Researcher: The target is acyl carrier protein from the Terrabacteria group, with the sequence MAVYDKIKQLIIDELSVDESKISPNARLVEDLGADSIDAVELIMKVEDEFNVQISDEVLQSIKTVNDLVAYLENNK

The starting nanobody, numbered sequentially along its chain, is QVQLVESGGGSVQAGGSLRLSCAASGSTISDYIMAWFRQAPGKGREGVAVIGRRARYADAVKGRFTISQDNAKNTLYLQMNSLKPEDTAMYYCAADSGGVLTRDYFLTGIYDYWGQGTQVTVSS

This is the structural model for those sequences.
């Protein structure tokens, strides 16, 4: 829950979306209104917040909020 | 495939303004990440502004230049205010189809389609 709660707050801050639209299955582009630049910028903020490095290959596979959460739980 | 044609360049005194246009045909610009680049004599092509859902600017032009697009006219714009001699360059419109995410949209290699450019000359 701590990881998800931090991610949710970053999404609110970076994408200016209503909290009610955010759920584990929400897709960053299709459901939360990000374009590709927004998505990359969000992921870079996640890297900074969690002090992790997300490879360019993994970057391409991240589609939902839970994709970020699962990556972080599996990689510190 | 999209074709891009820039216009609106010219000569202006320092402190002046110009608005560049990039008319697109063959495809809808809302399907692309659109950008302006510039190339001064003897220098490499450098990013000026990029627009997707939000606009981004090179530090050298922040507060002076505004990128925008009119989807109904299928046209990208660059409003250039408070022009300086250092802004003298050939200005290019560019489009990226968005198939691969990248960390830097100011790199020329990202963009698949380019216009022929329009010259902006700012005299002191």
């Amino acid at each position: 829950m701590a990881v998800y709660d931090k991610i949710k707050q970053l999404i609110i801050d970076e994408l200016s979306v209503d909290e009610s639209k955010i759920s584990p299955n929400a897709r960053l582009v299709e459901d939360l209104g990000a374009d590709s630049i927004d998505a990359v910028e969000l992921i870079m903020k996640v890297e900074d917040e969690f002090n992790v490095q997300i490879s360019d290959e993994v970057l391409q596979s991240i589609k939902t909020v839970n994709d970020l959460v699962a990556y972080l739980e599996n990689n510190k | 495939q999209v074709q891009l044609v820039e216009s609106g360049g010219g000569s202006v005194q320092a402190g002046g303004s110009l608005r560049l246009s990039c008319a697109a045909s063959g495809s809808t610009i809302s399907d692309y990440i659109m950008a302006w680049f510039r190339q001064a004599p003897g220098k490499g092509r450098e990013g000026v502004a990029v627009i997707g859902r939000r606009a981004r600017y090179a530090d050298a032009v922040k507060g002076r230049f505004t990128i925008s697009q009119d989807n109904a006219k299928n046209t990208l714009y660059l409003q250039m205010n408070s022009l300086k001699p250092e802004d003298t360059a050939m200005y290019y419109c560019a489009a990226d189809s968005g198939g691969v995410l990248t960390r830097d949209y100011f790199l020329t290699g990202i963009y698949d389609y380019w216009g022929q450019g329009t010259q902006v000359t700012v005299s002191s």

Modeller: All the structures and effects here are model predictions, and none has been tested by experiment.

Researcher: What does R103W do? The binder's R103, in CDR3, forms salt bridges with target E47 and D56 and a hydrogen bond to the I54 backbone.

Modeller: Predicted affinity falls, and the model cannot place the binder reliably. Tryptophan has no charge to offer those acidic residues, which probably explains the loss. The starting design remains the template, the best so far.

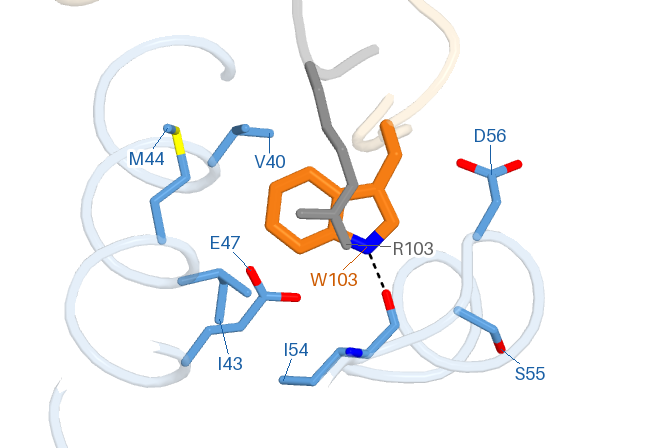
R103W near target E47, I54 and D56, with the old side chain gray, the new one orange and target residues blue. In every panel, a dashed line is a polar contact in that particular model; the text follows the consensus of the predictions, so the two can differ.

Researcher: And T102V+R103W? Its neighbor T102 only grazes target V40.

Modeller: That is a far poorer predicted binder, again with an uncertain pose. The drop exceeds that of R103W alone, so replacing the hydroxyl at 102 with a methyl seems to add a cost.

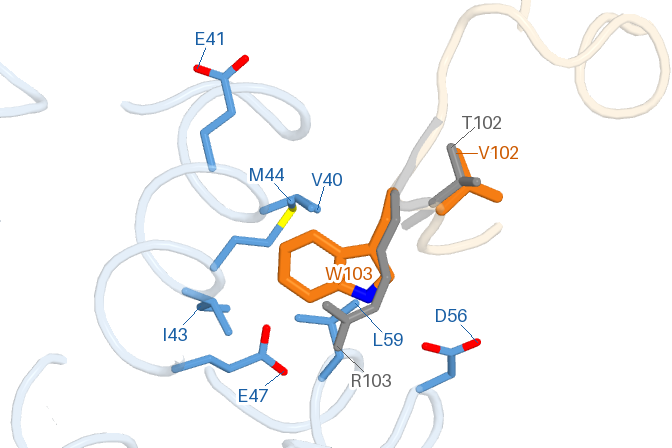
T102V+R103W laid onto the template's pose, near target V40, E47 and D56.

Researcher: The binder's Y105, also in CDR3, rests against target I37. What about Y105R?

Modeller: The calculation disfavors it and finds no dependable binding mode. Although the target is acidic, I37 is hydrophobic and probably suits a ring better than a flexible, charged chain.

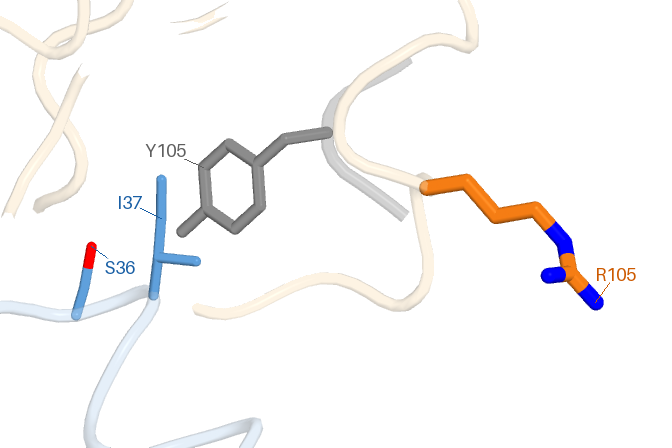
Y105R laid onto the template's pose, beside target S36 and I37.

Researcher: How does L101Y+T102S fare? L101 contacts target S36, V40 and L59, and its backbone hydrogen-bonds to Q60. T102 brushes V40.

Modeller: Predicted affinity rises, and this becomes the template. Y101 keeps those interactions, extends over target A39 and Q60, and hydrogen-bonds to the I62 backbone. S102 stays peripheral, while the binder's R103 gains contact with L59. A ring that fills more space and ends in a hydroxyl is a plausible explanation, though the two mutations are not separated.

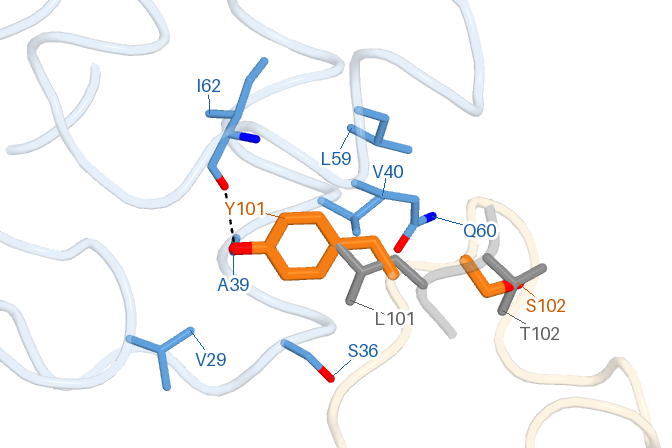
L101Y+T102S among target S36, A39, V40, L59, Q60 and I62.

Researcher: What happens with I33N+Y101I? The binder's I33, in CDR1, lies against target I37, and Y101 has the contacts you just described.

Modeller: Predicted affinity falls sharply, with no trustworthy pose. Asparagine puts a polar group by a hydrophobic residue, and isoleucine lacks tyrosine's reach and hydroxyl. Either could be responsible.

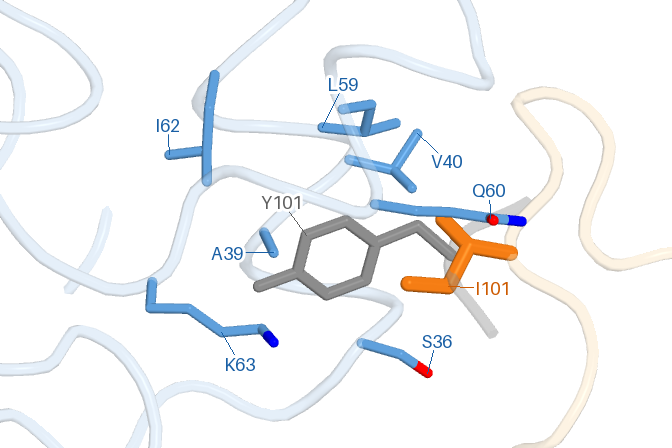
Y101I near target A39, V40, L59 and I62.

Researcher: And Y101T+S102W, replacing the tyrosine that reaches target I62 and the serine at the edge of V40?

Modeller: It is strongly disfavored by the calculation, and its placement is unresolved. Threonine may leave the tyrosine's space empty, while tryptophan may crowd the loop.

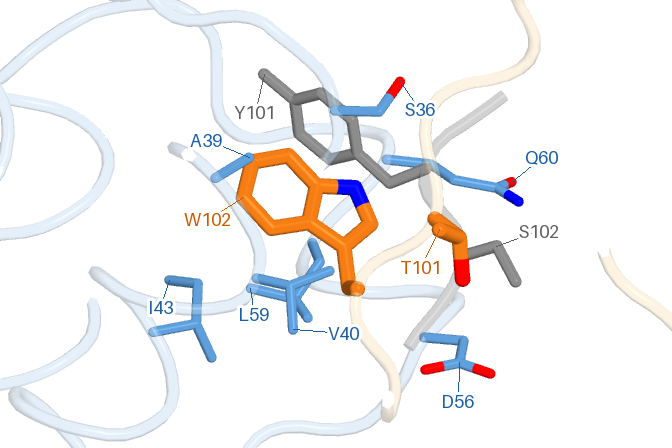
Y101T+S102W near target V40, L59 and Q60.

Researcher: What about R103K? In the template, R103 touches target M44 and L59, pairs with E47 and D56, and bonds to the I54 backbone.

Modeller: Lysine makes a poorer predicted binder. It retains E47, I54 and M44 and picks up V40, but loses D56 and L59. The binder's Y101 also loses its packing against Q60 and its bond to I62, despite new contacts from Y101 to V29 and I33 to D35. Charge alone appears insufficient: arginine's broad guanidinium group can span acids that lysine's single amine does not.

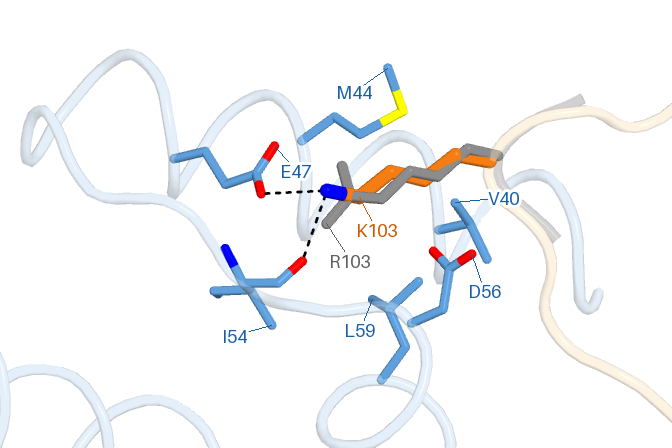
R103K near target M44, E47, I54 and D56.

Researcher: How about Y101D+Y105N? Y101 lies across target V40 and L59, and Y105 against I37.

Modeller: Predicted affinity drops steeply, and the model settles on no clear arrangement. Both hydrophobic spots lose their ring, and aspartate brings negative charge toward an acidic protein. Both effects may contribute.

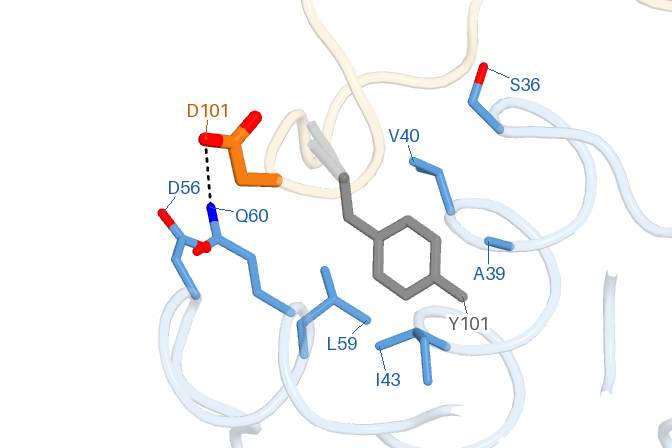
Y101D near target A39, V40, D56 and L59.

Researcher: And S102F+R103Y? S102 skims target V40, while R103 bridges E47 and D56.

Modeller: The calculation strongly disfavors the pair and leaves its pose in doubt. Tyrosine cannot form those salt bridges, and phenylalanine may be too bulky at 102.

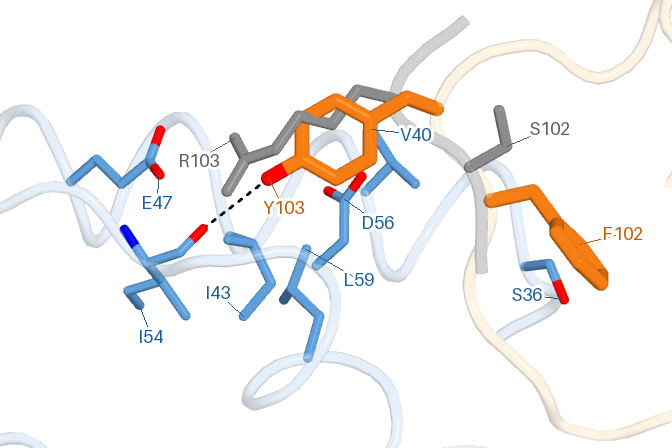
S102F+R103Y near target V40, E47 and D56.

Researcher: In CDR2, the binder's R53 forms a salt bridge with target D38, and its backbone bonds to D35. What does R53K do?

Modeller: Predicted affinity is essentially unchanged, so the template stays. K53 keeps the D35 bond, loses the salt bridge and gains a hydrogen bond to the target's G33 backbone. That salt bridge therefore looks replaceable.

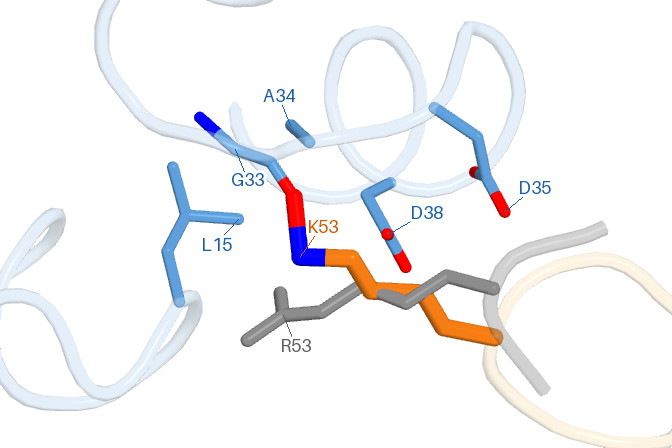
R53K beside target G33, D35 and D38.

Researcher: What about Y101L+Y105G? These tyrosines cover the target's V40 and L59 patch and its I37, respectively.

Modeller: This is a much poorer predicted binder, with no reliable pose. Leucine gave a well-defined complex in the starting design, which casts suspicion on glycine: it offers I37 no side chain and may loosen the loop. Losing Y101 could add to the cost.

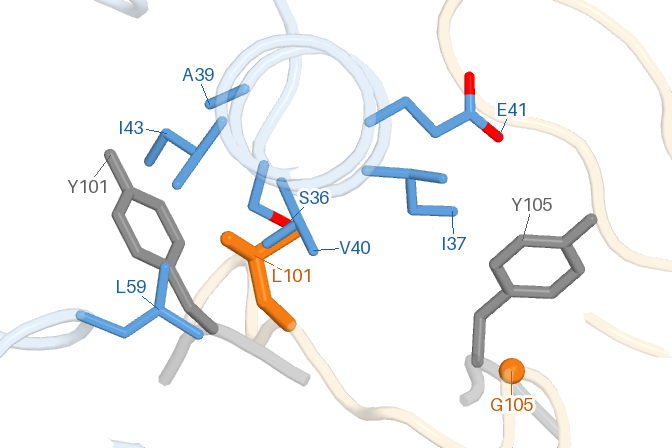
Y101L+Y105G laid onto the template's pose, near target I37, V40 and L59.

Researcher: And R53N, replacing the arginine that bonds to target D35 and pairs with D38?

Modeller: The calculation favors it, making it the new template. N53 keeps the backbone bond to D35, nestles against that residue, and hydrogen-bonds to D38 and the G33 backbone. The binder's I33 also gains contact with D35. A short amide seems to fit this target loop better than a long, charged chain.

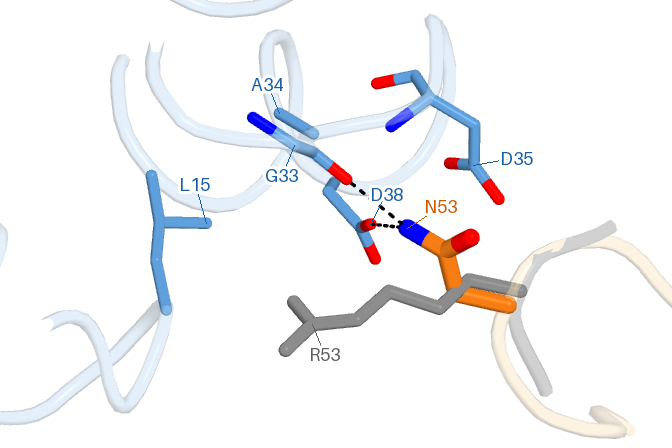
R53N beside target G33, D35 and D38.

Researcher: How does V100T+I110L do? In CDR3, V100 has only glancing contact with target S36 and Q60, and I110 has no consistent partner.

Modeller: It is a better predicted binder, and both mutations are carried forward. T100 is just as marginal and L110 still has no regular contact, so the interface does not explain the gain.

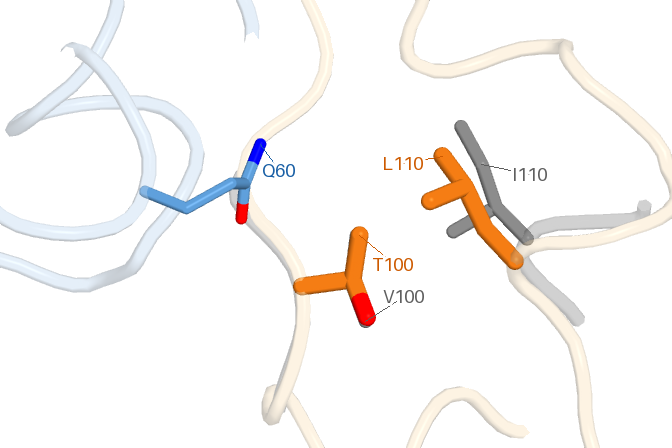
V100T+I110L, shown with target Q60.

Researcher: What about N53Q+R103Y? N53 bonds to target G33, D35 and D38, and R103 to E47, D56 and I54.

Modeller: Predicted affinity falls a long way. Q53 keeps the G33 and D35 bonds but merely touches D38. Y103 lies against V40, M44, E47 and L59 and hydrogen-bonds to E47 and I54, yet the salt bridges are gone. Packing apparently does not make up for the lost polar interactions, though the cost cannot be divided between the mutations.

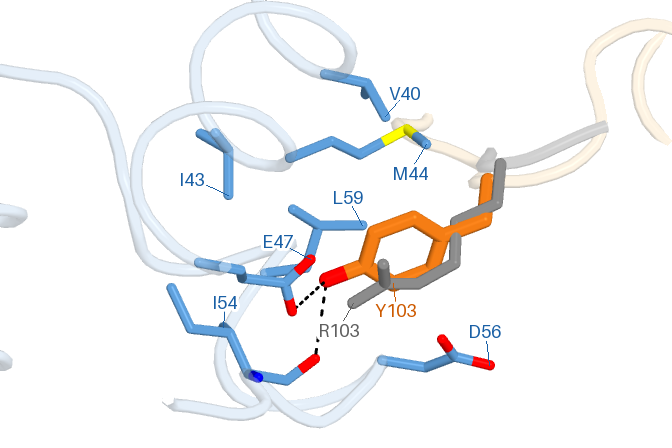
R103Y among target V40, M44, E47, I54 and L59.

Researcher: And Y101N+S102F? Here Y101 touches target I43 as well as its usual partners, and S102 still grazes V40.

Modeller: The pair is heavily disfavored by the calculation, with an ill-defined complex. Asparagine is probably too short and polar for this patch. Large rings at 102 have accompanied each such attempt's drop, but always alongside another mutation.

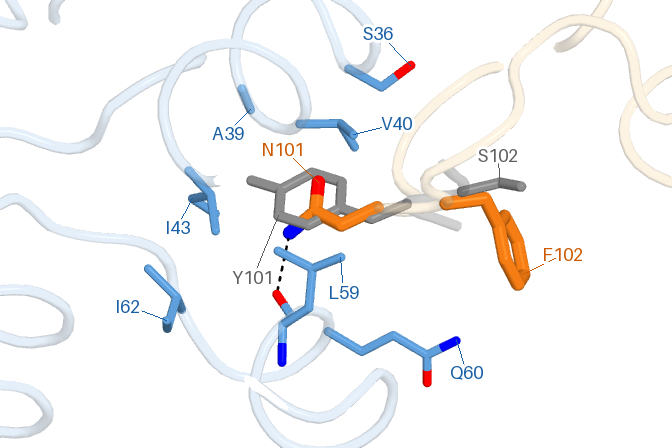
Y101N+S102F near target V40, I43, L59 and I62.

Researcher: What does G52Y+N53H do? The binder's G52 lightly touches target D35, next to N53's bonds with G33, D35 and D38.

Modeller: It gives a far poorer predicted binder that the model cannot position with confidence. Two rings may not fit where glycine and asparagine closely approach the target loop.

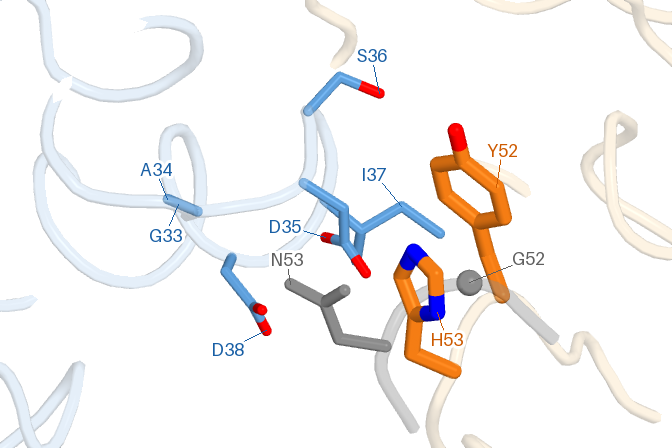
G52Y+N53H near target G33, D35 and D38.

Researcher: How about R56K+T100E? R56, in CDR2, leans on target I37 and pairs with D38 and E41. T100 skims S36 and Q60.

Modeller: Predicted affinity falls. K56 keeps only the E41 salt bridge, and E100 remains peripheral. As at 103, lysine seems unable to match arginine's span, although the added negative charge could also hurt.

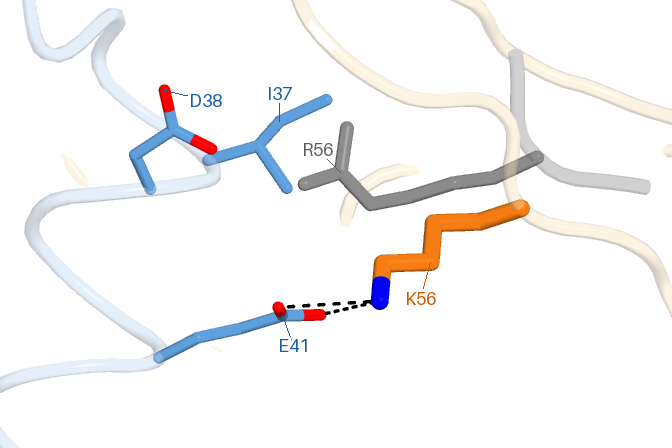
R56K near target I37, D38 and E41.

Researcher: And G98L+Y105P? In CDR3, G98 brushes target S36, while Y105 rests on I37.

Modeller: This variant is favored by the calculation and becomes the template. P105 preserves the I37 contact, and L98 has no lasting partner. Proline's nonpolar ring may serve I37 while stiffening the loop, and replacing glycine could also limit flexibility. No new contact explains the gain, and neither mutation can be credited alone.

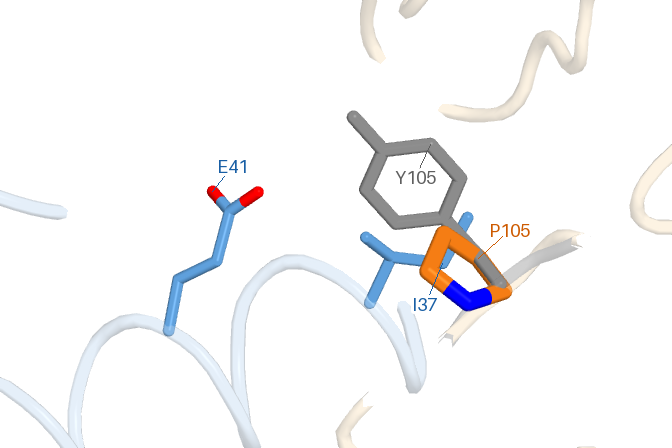
Y105P beside target I37 and E41.

Researcher: What about N53R+D96T? N53 bonds to target G33, D35 and D38, while the binder's D96 has no persistent target contact.

Modeller: Predicted affinity drops markedly. R53 keeps the D35 backbone bond, touches G33 and A34 and bonds to the A34 backbone, but loses the hydrogen bonds to G33 and D38. T96 still has no steady partner. The binder gains salt bridges from R54 to D38 and R56 to D35, plus a backbone bond from L98 to S36, while I33 loses D35 and V50 loses I37. Arginine's bulk may shift the fit, consistent with the earlier preference for asparagine, but D96T could also disturb CDR3.

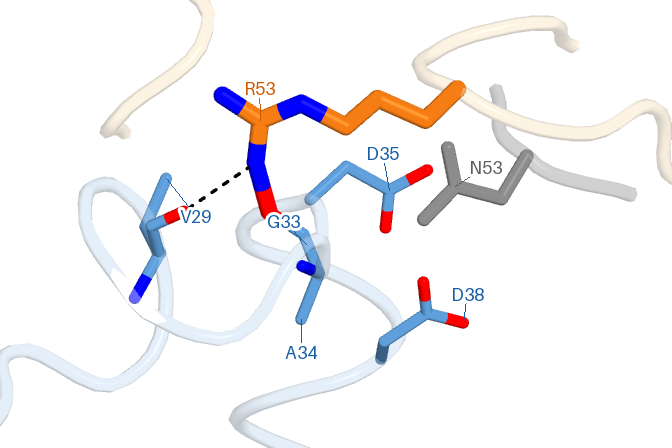
N53R near target G33, A34, D35 and D38.

Researcher: Which design is best overall?

Modeller: The one carrying R53N, G98L, V100T, L101Y, T102S, Y105P and I110L. It is a far better predicted binder than the start, with a confidently modelled interface. Its sequence is QVQLVESGGGSVQAGGSLRLSCAASGSTISDYIMAWFRQAPGKGREGVAVIGNRARYADAVKGRFTISQDNAKNTLYLQMNSLKPEDTAMYYCAADSLGTYSRDPFLTGLYDYWGQGTQVTVSS

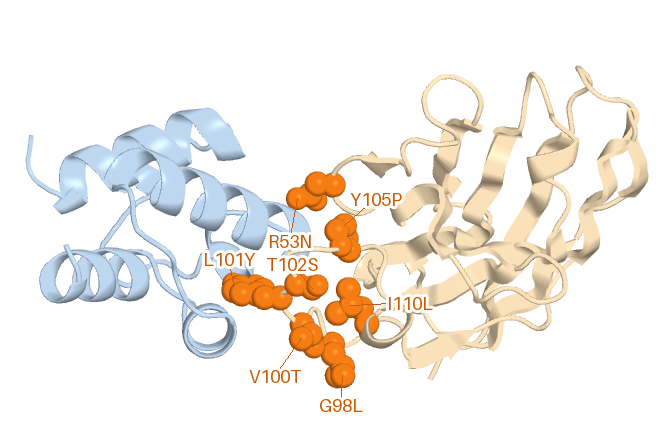
The final complex, with the target pale blue, the binder pale orange and side chains that differ from the start as orange spheres.

Researcher: So what does this target want from a binder?

Modeller: The predictions favor arginines that span neighboring acids: binder R103 for target E47 and D56, and R56 for D38 and E41, with R54 also pairing with E41. At 53 they favor a short amide that bonds to the target's G33 backbone and D38.

For the hydrophobic surface, the favored designs have tyrosine at binder 101, covering target A39, V40 and L59 and reaching the I62 backbone. Nonpolar groups from the binder's I33, V50 and P105 surround target I37.

The calculations argue against lysine or aromatic rings at 103 and arginine at 105. From combined mutations, and so less firmly, they also discourage small or aliphatic replacements for Y101, lysine at 56, polar residues facing I37, and bulk at 52 or 102. Even on this acidic target, positive charge appears to help only where its shape and reach suit the site.